The starting design is an 81-residue minibinder against 6-phosphogluconolactonase from Streptomyces. Its strands 1 and 3 each pair with a target strand, while helix 1 covers the hydrophobic surface between them.

Target: MRFDLVHLGLGPDGHTASLVPRDPVLEVSDRLVALTTPYMGHQRMTLTYPALARAQQVLWLITGADKREPLSRLVAGDRSIPAGRVEAAASLVLADAAAGQGPARVDAQSPARP

Starting binder: GEEEKKKILIEFAKDLIKILLGKTEVDEEELGEDVVVLYRINREKRYSPDETAEKIEELLEKYPDIKAEKLPGNRTLFYIN

Here is the predicted structure of the unmutated complex.
């Protein structure tokens, strides 16, 4: 099964679909759909990276100030967030003013403060 | 304000998706941050690359607040300030 266009969002933690950080679902390579580990008492179904890689184009719709940091990483091609690992032949990234007005702090990578 | 700009971006996104779908008929989809939408496009119903580019340029004229910038890796950023 192939998709010509996939519409994705971006979470504040850098996730997309339900490909959440540090979940084993990020490593699923043999299925197009998988379940996450439980989050807040629920498992979620998600498209896997192999499924997303079948898309000819990905359209990202990203809004809100809480997306400034992961959007900067996505634009930079940062593969350390789940959204940055999505591979498609072409991508269109749509961002509102709130998401696009963040400080340019991604290179400093303030670090990992869990 | 930011809410009005968000609404403008969403309307631009809807129009852009219609261009990308070409003549392929699909049910209207809800757009949003937590929505994943999958489209299949009949190859014979797609606009050609030149037609798609022309339609996107016309769309940008309709939305003067939307700017486009090329990104590495065959990506394009559309944003509103």

Every structure described here, and every gain, loss or tie, is a computational estimate rather than a measurement.

## Variant 1: L20E+R40F+L77I

Binder L20, in helix 1, rests on target L5 and L92. Loop residue R40 grazes target R2 and D4, and L77, in strand 3, sits against target V93. Per the model, binding drops sharply from the starting design. No reliable bound arrangement emerges. Placing a charge between two leucines is a plausible cause, though the three mutations can't be separated.

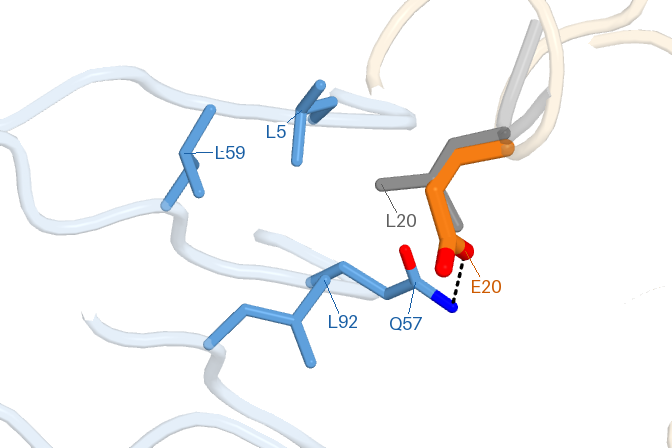
L20E near target L5 and L92, with the old side chain gray, the new one orange and target residues blue. In every panel, a dashed line is a polar contact in that particular model; the text counts only contacts that most of the models share.

## Variant 2: R75L

R75, in binder strand 3, hydrogen-bonds to the backbone of target L74 and V75 and leans on target S91. When R75L is introduced, predicted binding declines steeply, and the binder can't be placed with confidence. A leucine side chain cannot donate hydrogen bonds, so an anchor is probably gone.

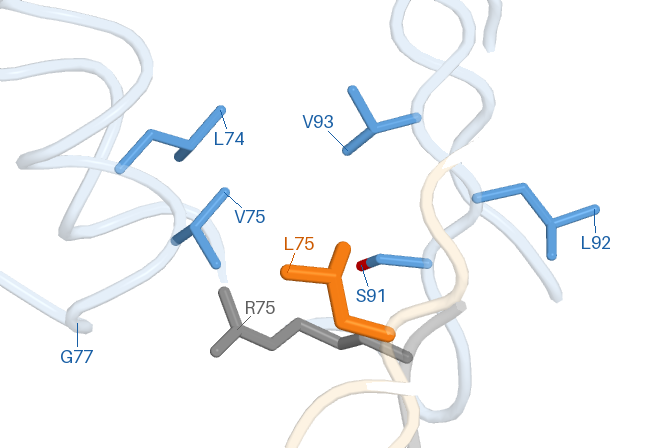
R75L beside target L74, V75 and S91.

## Variant 3: V35H+R40W+L77F

Binder loop residue V35 skims target H7 and G9, R40 skims target R2 and D4, and L77 meets target V93. Here's the takeaway: modelled binding deteriorates. H35 stays peripheral, W40 finds target F3, and F77 spreads across target L71, V75, V93 and A95. Binder L16 loses target L59, however, so the added bulk may shift the helix.

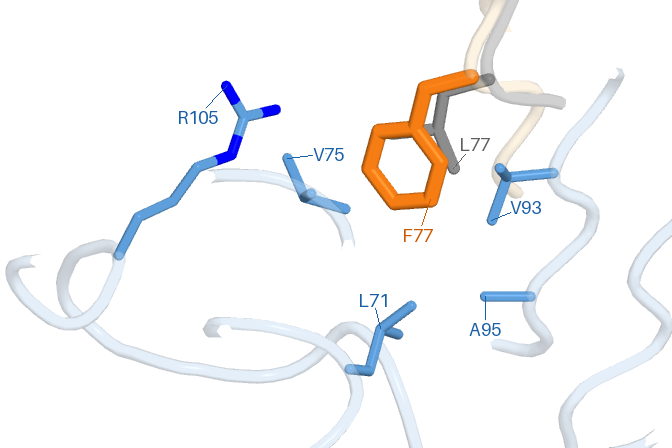
L77F among target L71, V75, V93 and A95.

## Variant 4: F78E

In strand 3, binder F78 lays its ring on target L92 and L94 while its backbone pairs with target V93 and A95. Once F78E is made, the predicted interaction is severely undermined, leaving no trustworthy complex. Burying a carboxylate against leucines probably costs too much.

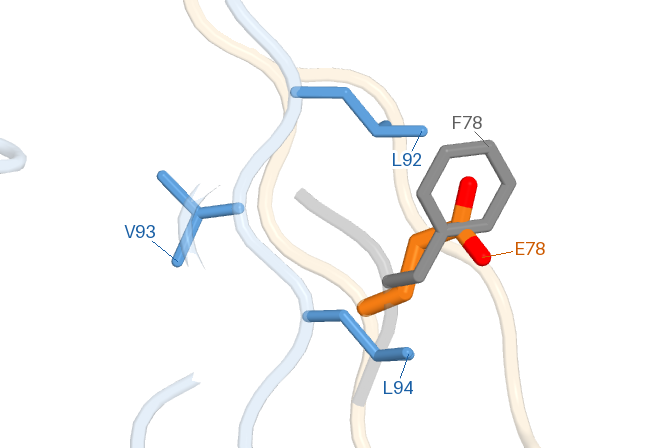
F78E facing target L92, V93 and L94.

## Variant 5: F78N

The same ring on target L92 and L94 now gives way to a neutral amide. Given F78N, the variant is expected to fall far short of the starting design. N78 keeps the backbone pairing and target L94 but loses target L92, and binder L16 leaves target L59. Gains elsewhere don't compensate, which suggests the site needs hydrophobic bulk as well as neutrality.

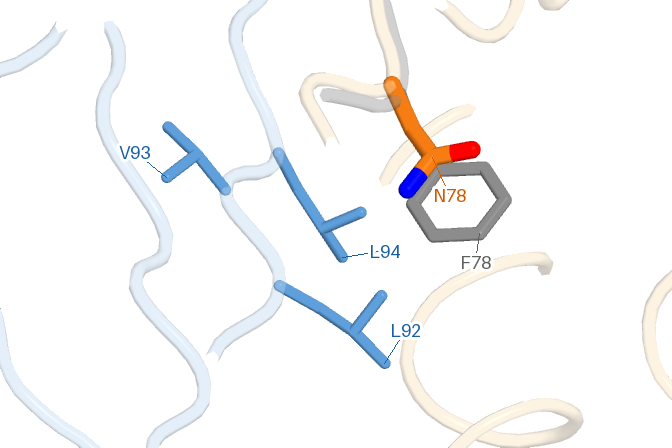
F78N facing target L92, V93 and L94.

## Variant 6: Y79E

Binder Y79, in strand 3, only brushes target A95. Per the model, binding after Y79E moves upward, making this the current lead. E79 lies loosely by target A95 and G100, and binder R40 picks up target M1. These modest changes don't really explain the gain.

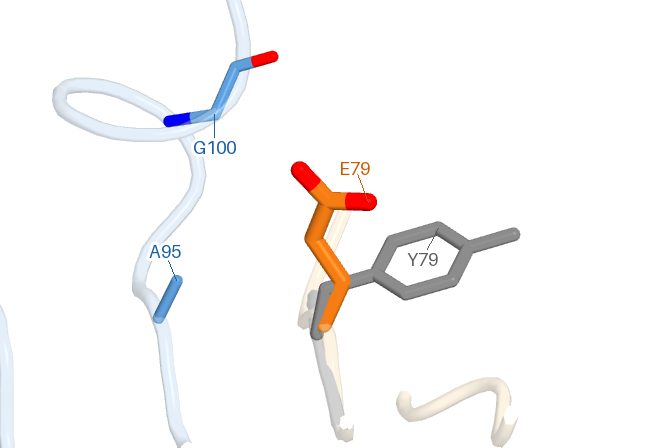
Y79E near target A95 and G100.

## Variant 7: V37R

V37, in binder strand 1, both pairs with the backbone of target H7 and packs against that residue. When V37R is introduced into the current lead, predicted binding holds steady, and the variant isn't kept. R37 loses the packing but retains the backbone bond, which may be what matters most here.

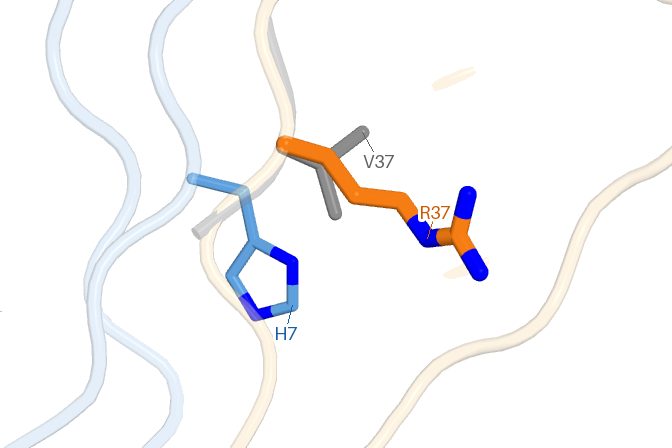
V37R next to target H7.

## Variant 8: E33D+V37R+I80V

Binder loop residue E33 forms a salt bridge with target K67, and V37 pairs with target H7. I80, in strand 3, pairs with target A95 and A97 and touches target D96. The computed takeaway is that binding improves, so all three join Y79E in the current lead.

D33 keeps the salt bridge, adding a backbone bond to target L10 and a hydrogen bond to target T63. R37 holds target H7, and V80 gives up its bond to target A97, which binder K5 now contacts. Since V37R alone is neutral, a closer fit of the shorter aspartate is a reasonable guess, but I80V could contribute too.

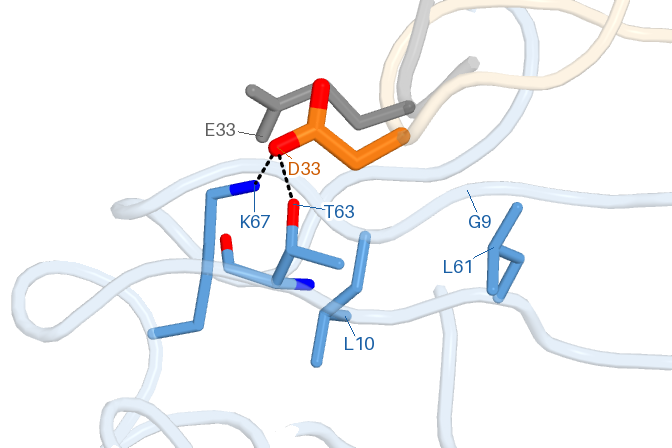
E33D among target L10, T63 and K67.

## Variant 9: L9R+V35T+I41H

In helix 1, binder L9 nestles among target L61, L94, A95 and D96. V35 lightly touches target H7 through G9, and loop residue I41 contacts target D4, including through a backbone bond. Once these mutations are made, the modelled interaction is badly weakened. T35 settles on target H7 and H41 adds a bond to target D4, but R9 loses target L61 and A95, and other helix contacts disappear. A charge in that hydrophobic site is the likeliest culprit.

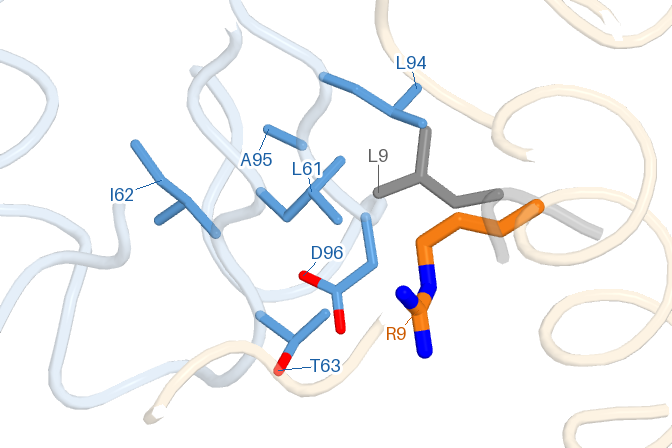
L9R among target L61, T63, L94 and D96.

## Variant 10: L20A+L21N+L77Y

Binder L20 covers target L5 and L92, its helix neighbor L21 just reaches target L5, and L77 rests on target V93. Given these mutations, the variant is expected to fall short of the current lead. N21 meets target L5 and Y77 adds target L71, V75 and A95, but A20 hardly reaches the surface. The missing leucine packing may outweigh those additions, or the ring may itself fit poorly.

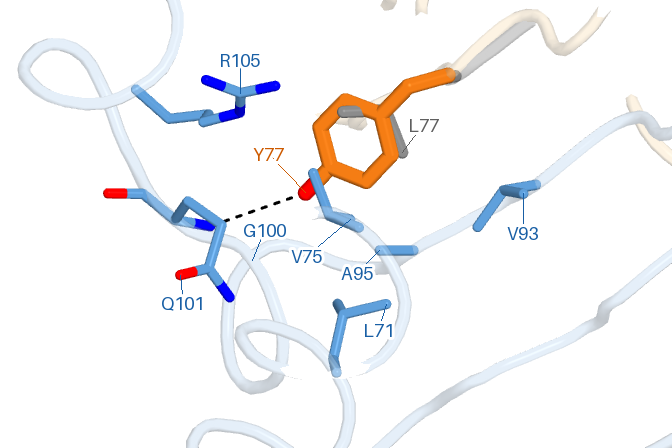
L77Y among target L71, V75, V93 and A95.

## Variant 11: L38V

In strand 1, binder L38 lies against target F3, V6 and L47. Per the model, binding after L38V moves neither up nor down, and leucine stays. V38 loses target L47 but keeps the other two, which apparently suffices, perhaps helped by valine's preference for strands.

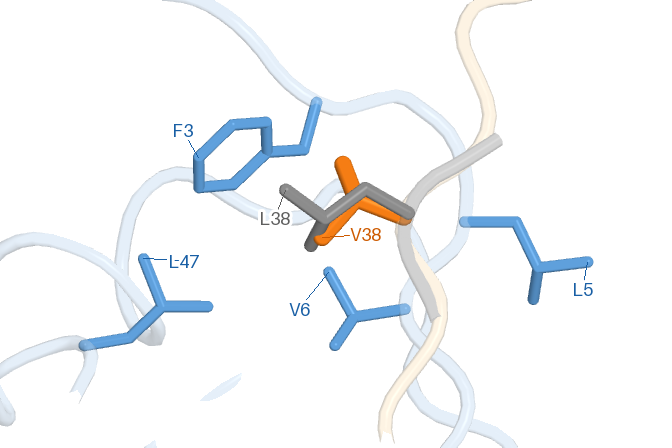
L38V by target F3, V6 and L47.

## Variant 12: R40N+I41D+T76F

Binder R40 now hydrogen-bonds to the backbone of target R2, I41 holds target D4, and T76, in strand 3, pairs with target S91 and V93. When this set is introduced, predicted binding declines. F76 adds packing against target L92, but N40 and D41 lose their hydrogen bonds. Repulsion between binder D41 and target D4 could be loosening the loop.

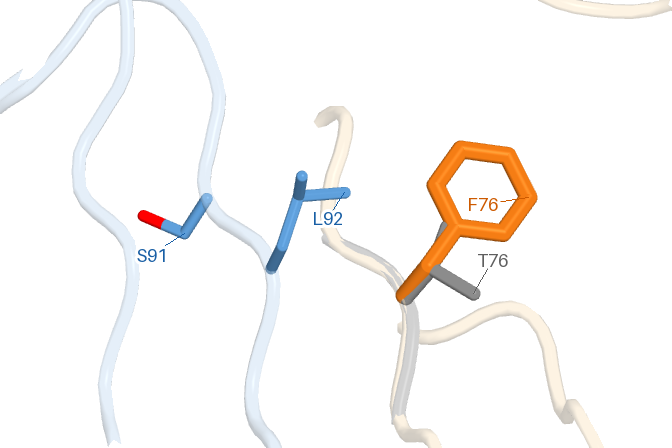
T76F beside target S91 and L92.

## Variant 13: K5I

K5, early in the binder's helix 1, leans on target A97. The takeaway for K5I is that computed binding deteriorates. I5 contacts target D96 instead, and binder R37 stops packing against target H7. A flexible, positive side chain may suit this spot near an aspartate better than a branched hydrocarbon.

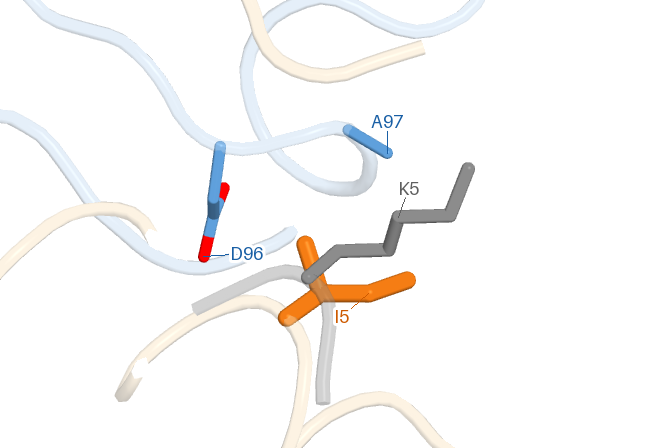
K5I near target D96 and A97.

## Variant 14: L9N+L77V+F78I

Binder L9 sits among target L61 and L94 through D96, L77 touches target V93, and F78 covers target L92 and L94. Once all three are changed, the predicted interaction is greatly undermined, with no dependable docking. The design probably loses hydrophobic cover over target L94 from both helix and strand, although no single mutation can be blamed.

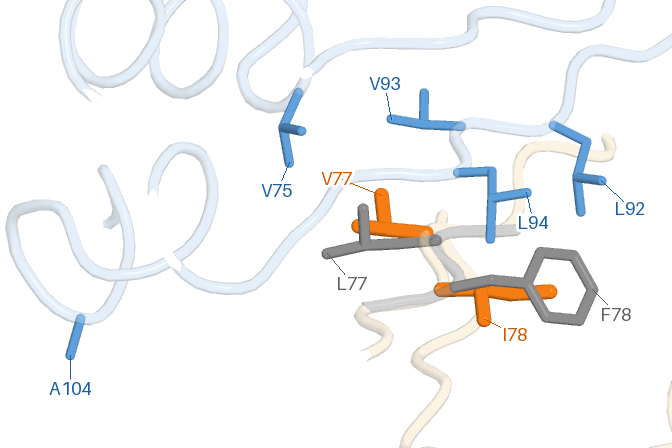
F78I and L77V near target V75, L92, V93 and L94.

## Variant 15: K6L

Binder K6, in helix 1, rests against target T63. Given K6L, the variant is expected to bind less well than the current lead. L6 keeps that contact, while binder K5 loses target A97. Removing a positive charge near target D96 might matter, but the contacts leave the cause uncertain.

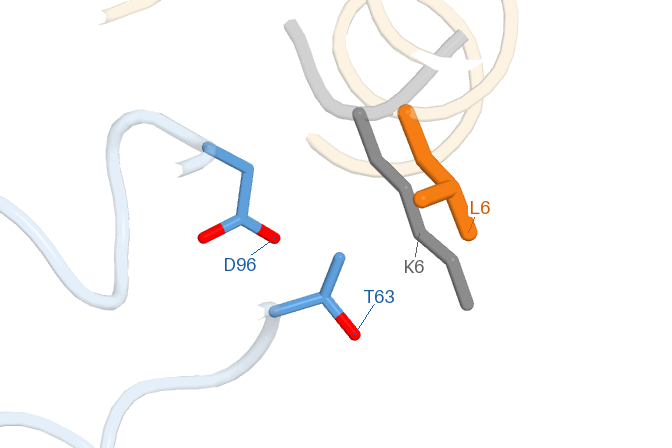
K6L near target T63 and D96.

## Variant 16: V26G+R40L+K67P

Binder V26, in a loop, and binder K67, in strand 2, make no consistent target contact, while R40 bonds to the backbone of target R2. Per the model, binding moves downward. L40 trades that bond for packing against target F3. The trade may be unfavorable, or glycine and a strand proline may destabilize the binder's own fold.

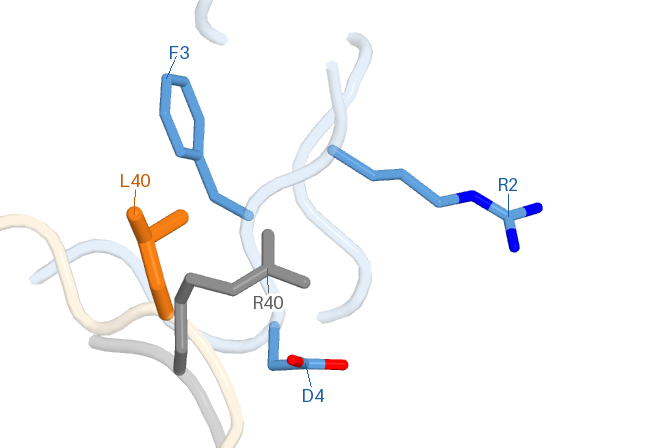
R40L alongside target R2, F3 and D4.

## Variant 17: L31H+R37H+I41S

Binder loop residue L31 grazes target H7 and L61, R37 pairs with target H7, and I41 holds target D4. When these mutations are introduced, predicted binding improves, and all three enter the current lead.

H31 stays marginal, H37 preserves the contacts with target H7, and S41 adds a hydrogen bond to target D4. Binder A13 now meets target L61, and D33 settles onto target L10 and G11 while losing its bond to target T63. A small hydroxyl plausibly suits the target's aspartate, but serine's share isn't isolated.

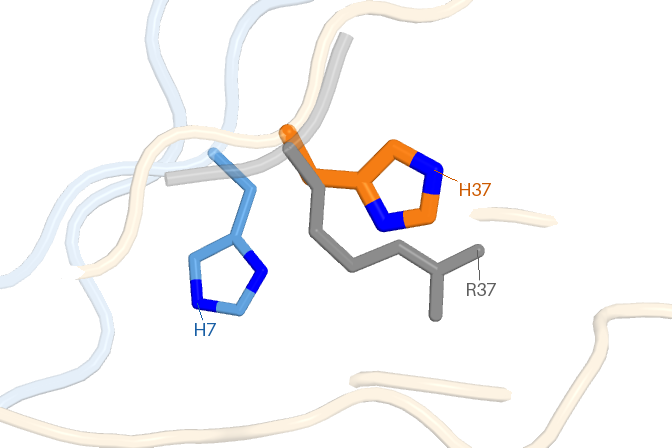
R37H next to target H7.

## Variant 18: L38M

Binder L38 still occupies the patch formed by target F3, V6 and L47. Here the takeaway is that modelled binding worsens. M38 touches the same residues, but binder A13 loses target L61 and D33 loses target L10. With valine tolerated earlier, methionine's extra length may be nudging the binder out of position.

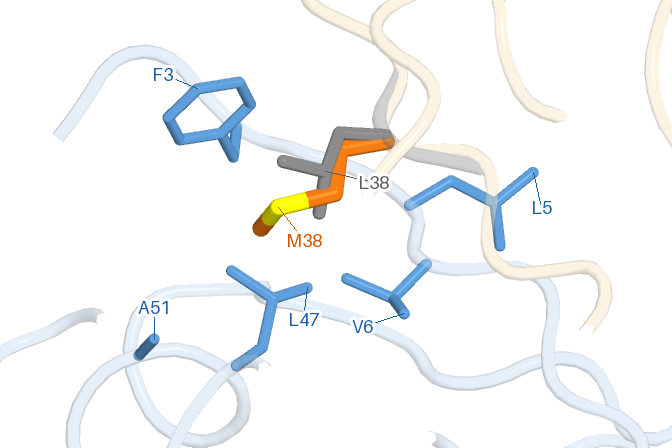
L38M by target F3, V6 and L47.

## Variant 19: H31L+E69F+L77F

Binder H31 skims target L61, E69 in strand 2 has no lasting target contact, and L77 meets target V93. Once these mutations are made, the predicted interaction is strongly undermined. L31 reaches target H7, F69 finds target P103, and F77 adds target L71, V75 and A95. Meanwhile binder E2, K5 and A13 all lose contacts, so bulk on the strands may be displacing helix 1.

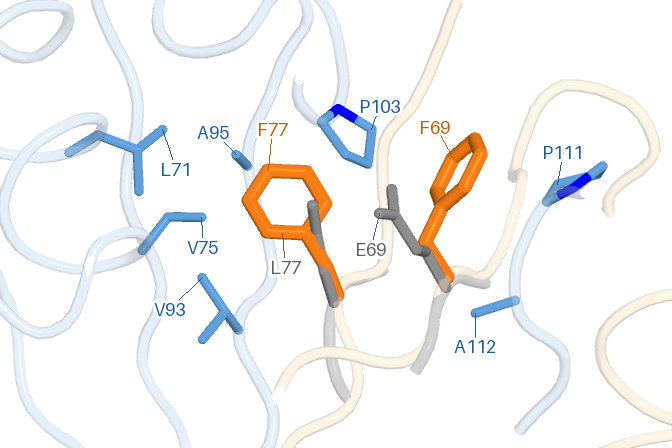
L77F and E69F with target L71, V75, V93, A95 and P103.

## What this target wants

The best design is variant 17, predicted to bind far better than the start and with a confidently modelled interface. It carries L31H+E33D+V37H+I41S+Y79E+I80V.

Final binder: GEEEKKKILIEFAKDLIKILLGKTEVDEEEHGDDVVHLYRSNREKRYSPDETAEKIEELLEKYPDIKAEKLPGNRTLFEVN

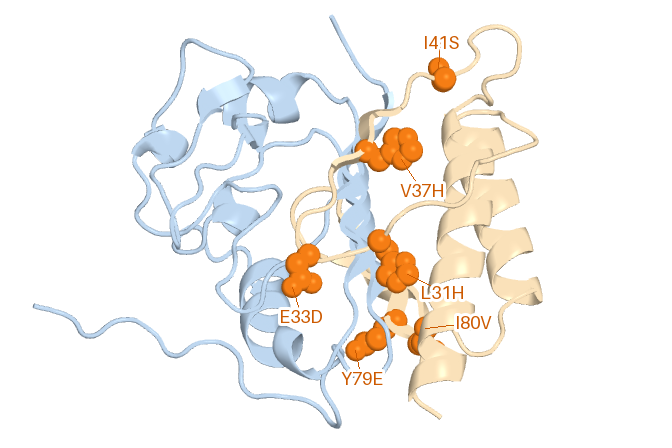
The final complex, with the target pale blue, the binder pale orange and side chains that differ from the start as orange spheres.

The predictions favor backbone pairing on both sides of a hydrophobic core. Binder positions 37 and 39 pair with target H7, L5 and D4, and positions 76, 78 and 80 with target S91, V93 and A95. Between them, binder L9, F12, L16, I17, L20 and F78 cover the target's leucines. Single mutations make the strongest case for a large hydrophobic residue at binder position 78 and a hydrogen-bonding arginine at 75. They also support lysines at 5 and 6, glutamate at 79, and leucine or valine over methionine at 38, while 37 is tolerant.

In the binder's loops, the predictions favor aspartate at 33 near target K67, arginine at 40 by target R2, and serine at 41 against target D4, though this evidence comes from combined mutations. They disfavor polar or charged residues at binder position 78, and probably at 9 and 20. Be wary of aromatics at 77 as well: they touch more of the target, yet every variant carrying one is predicted to bind worse.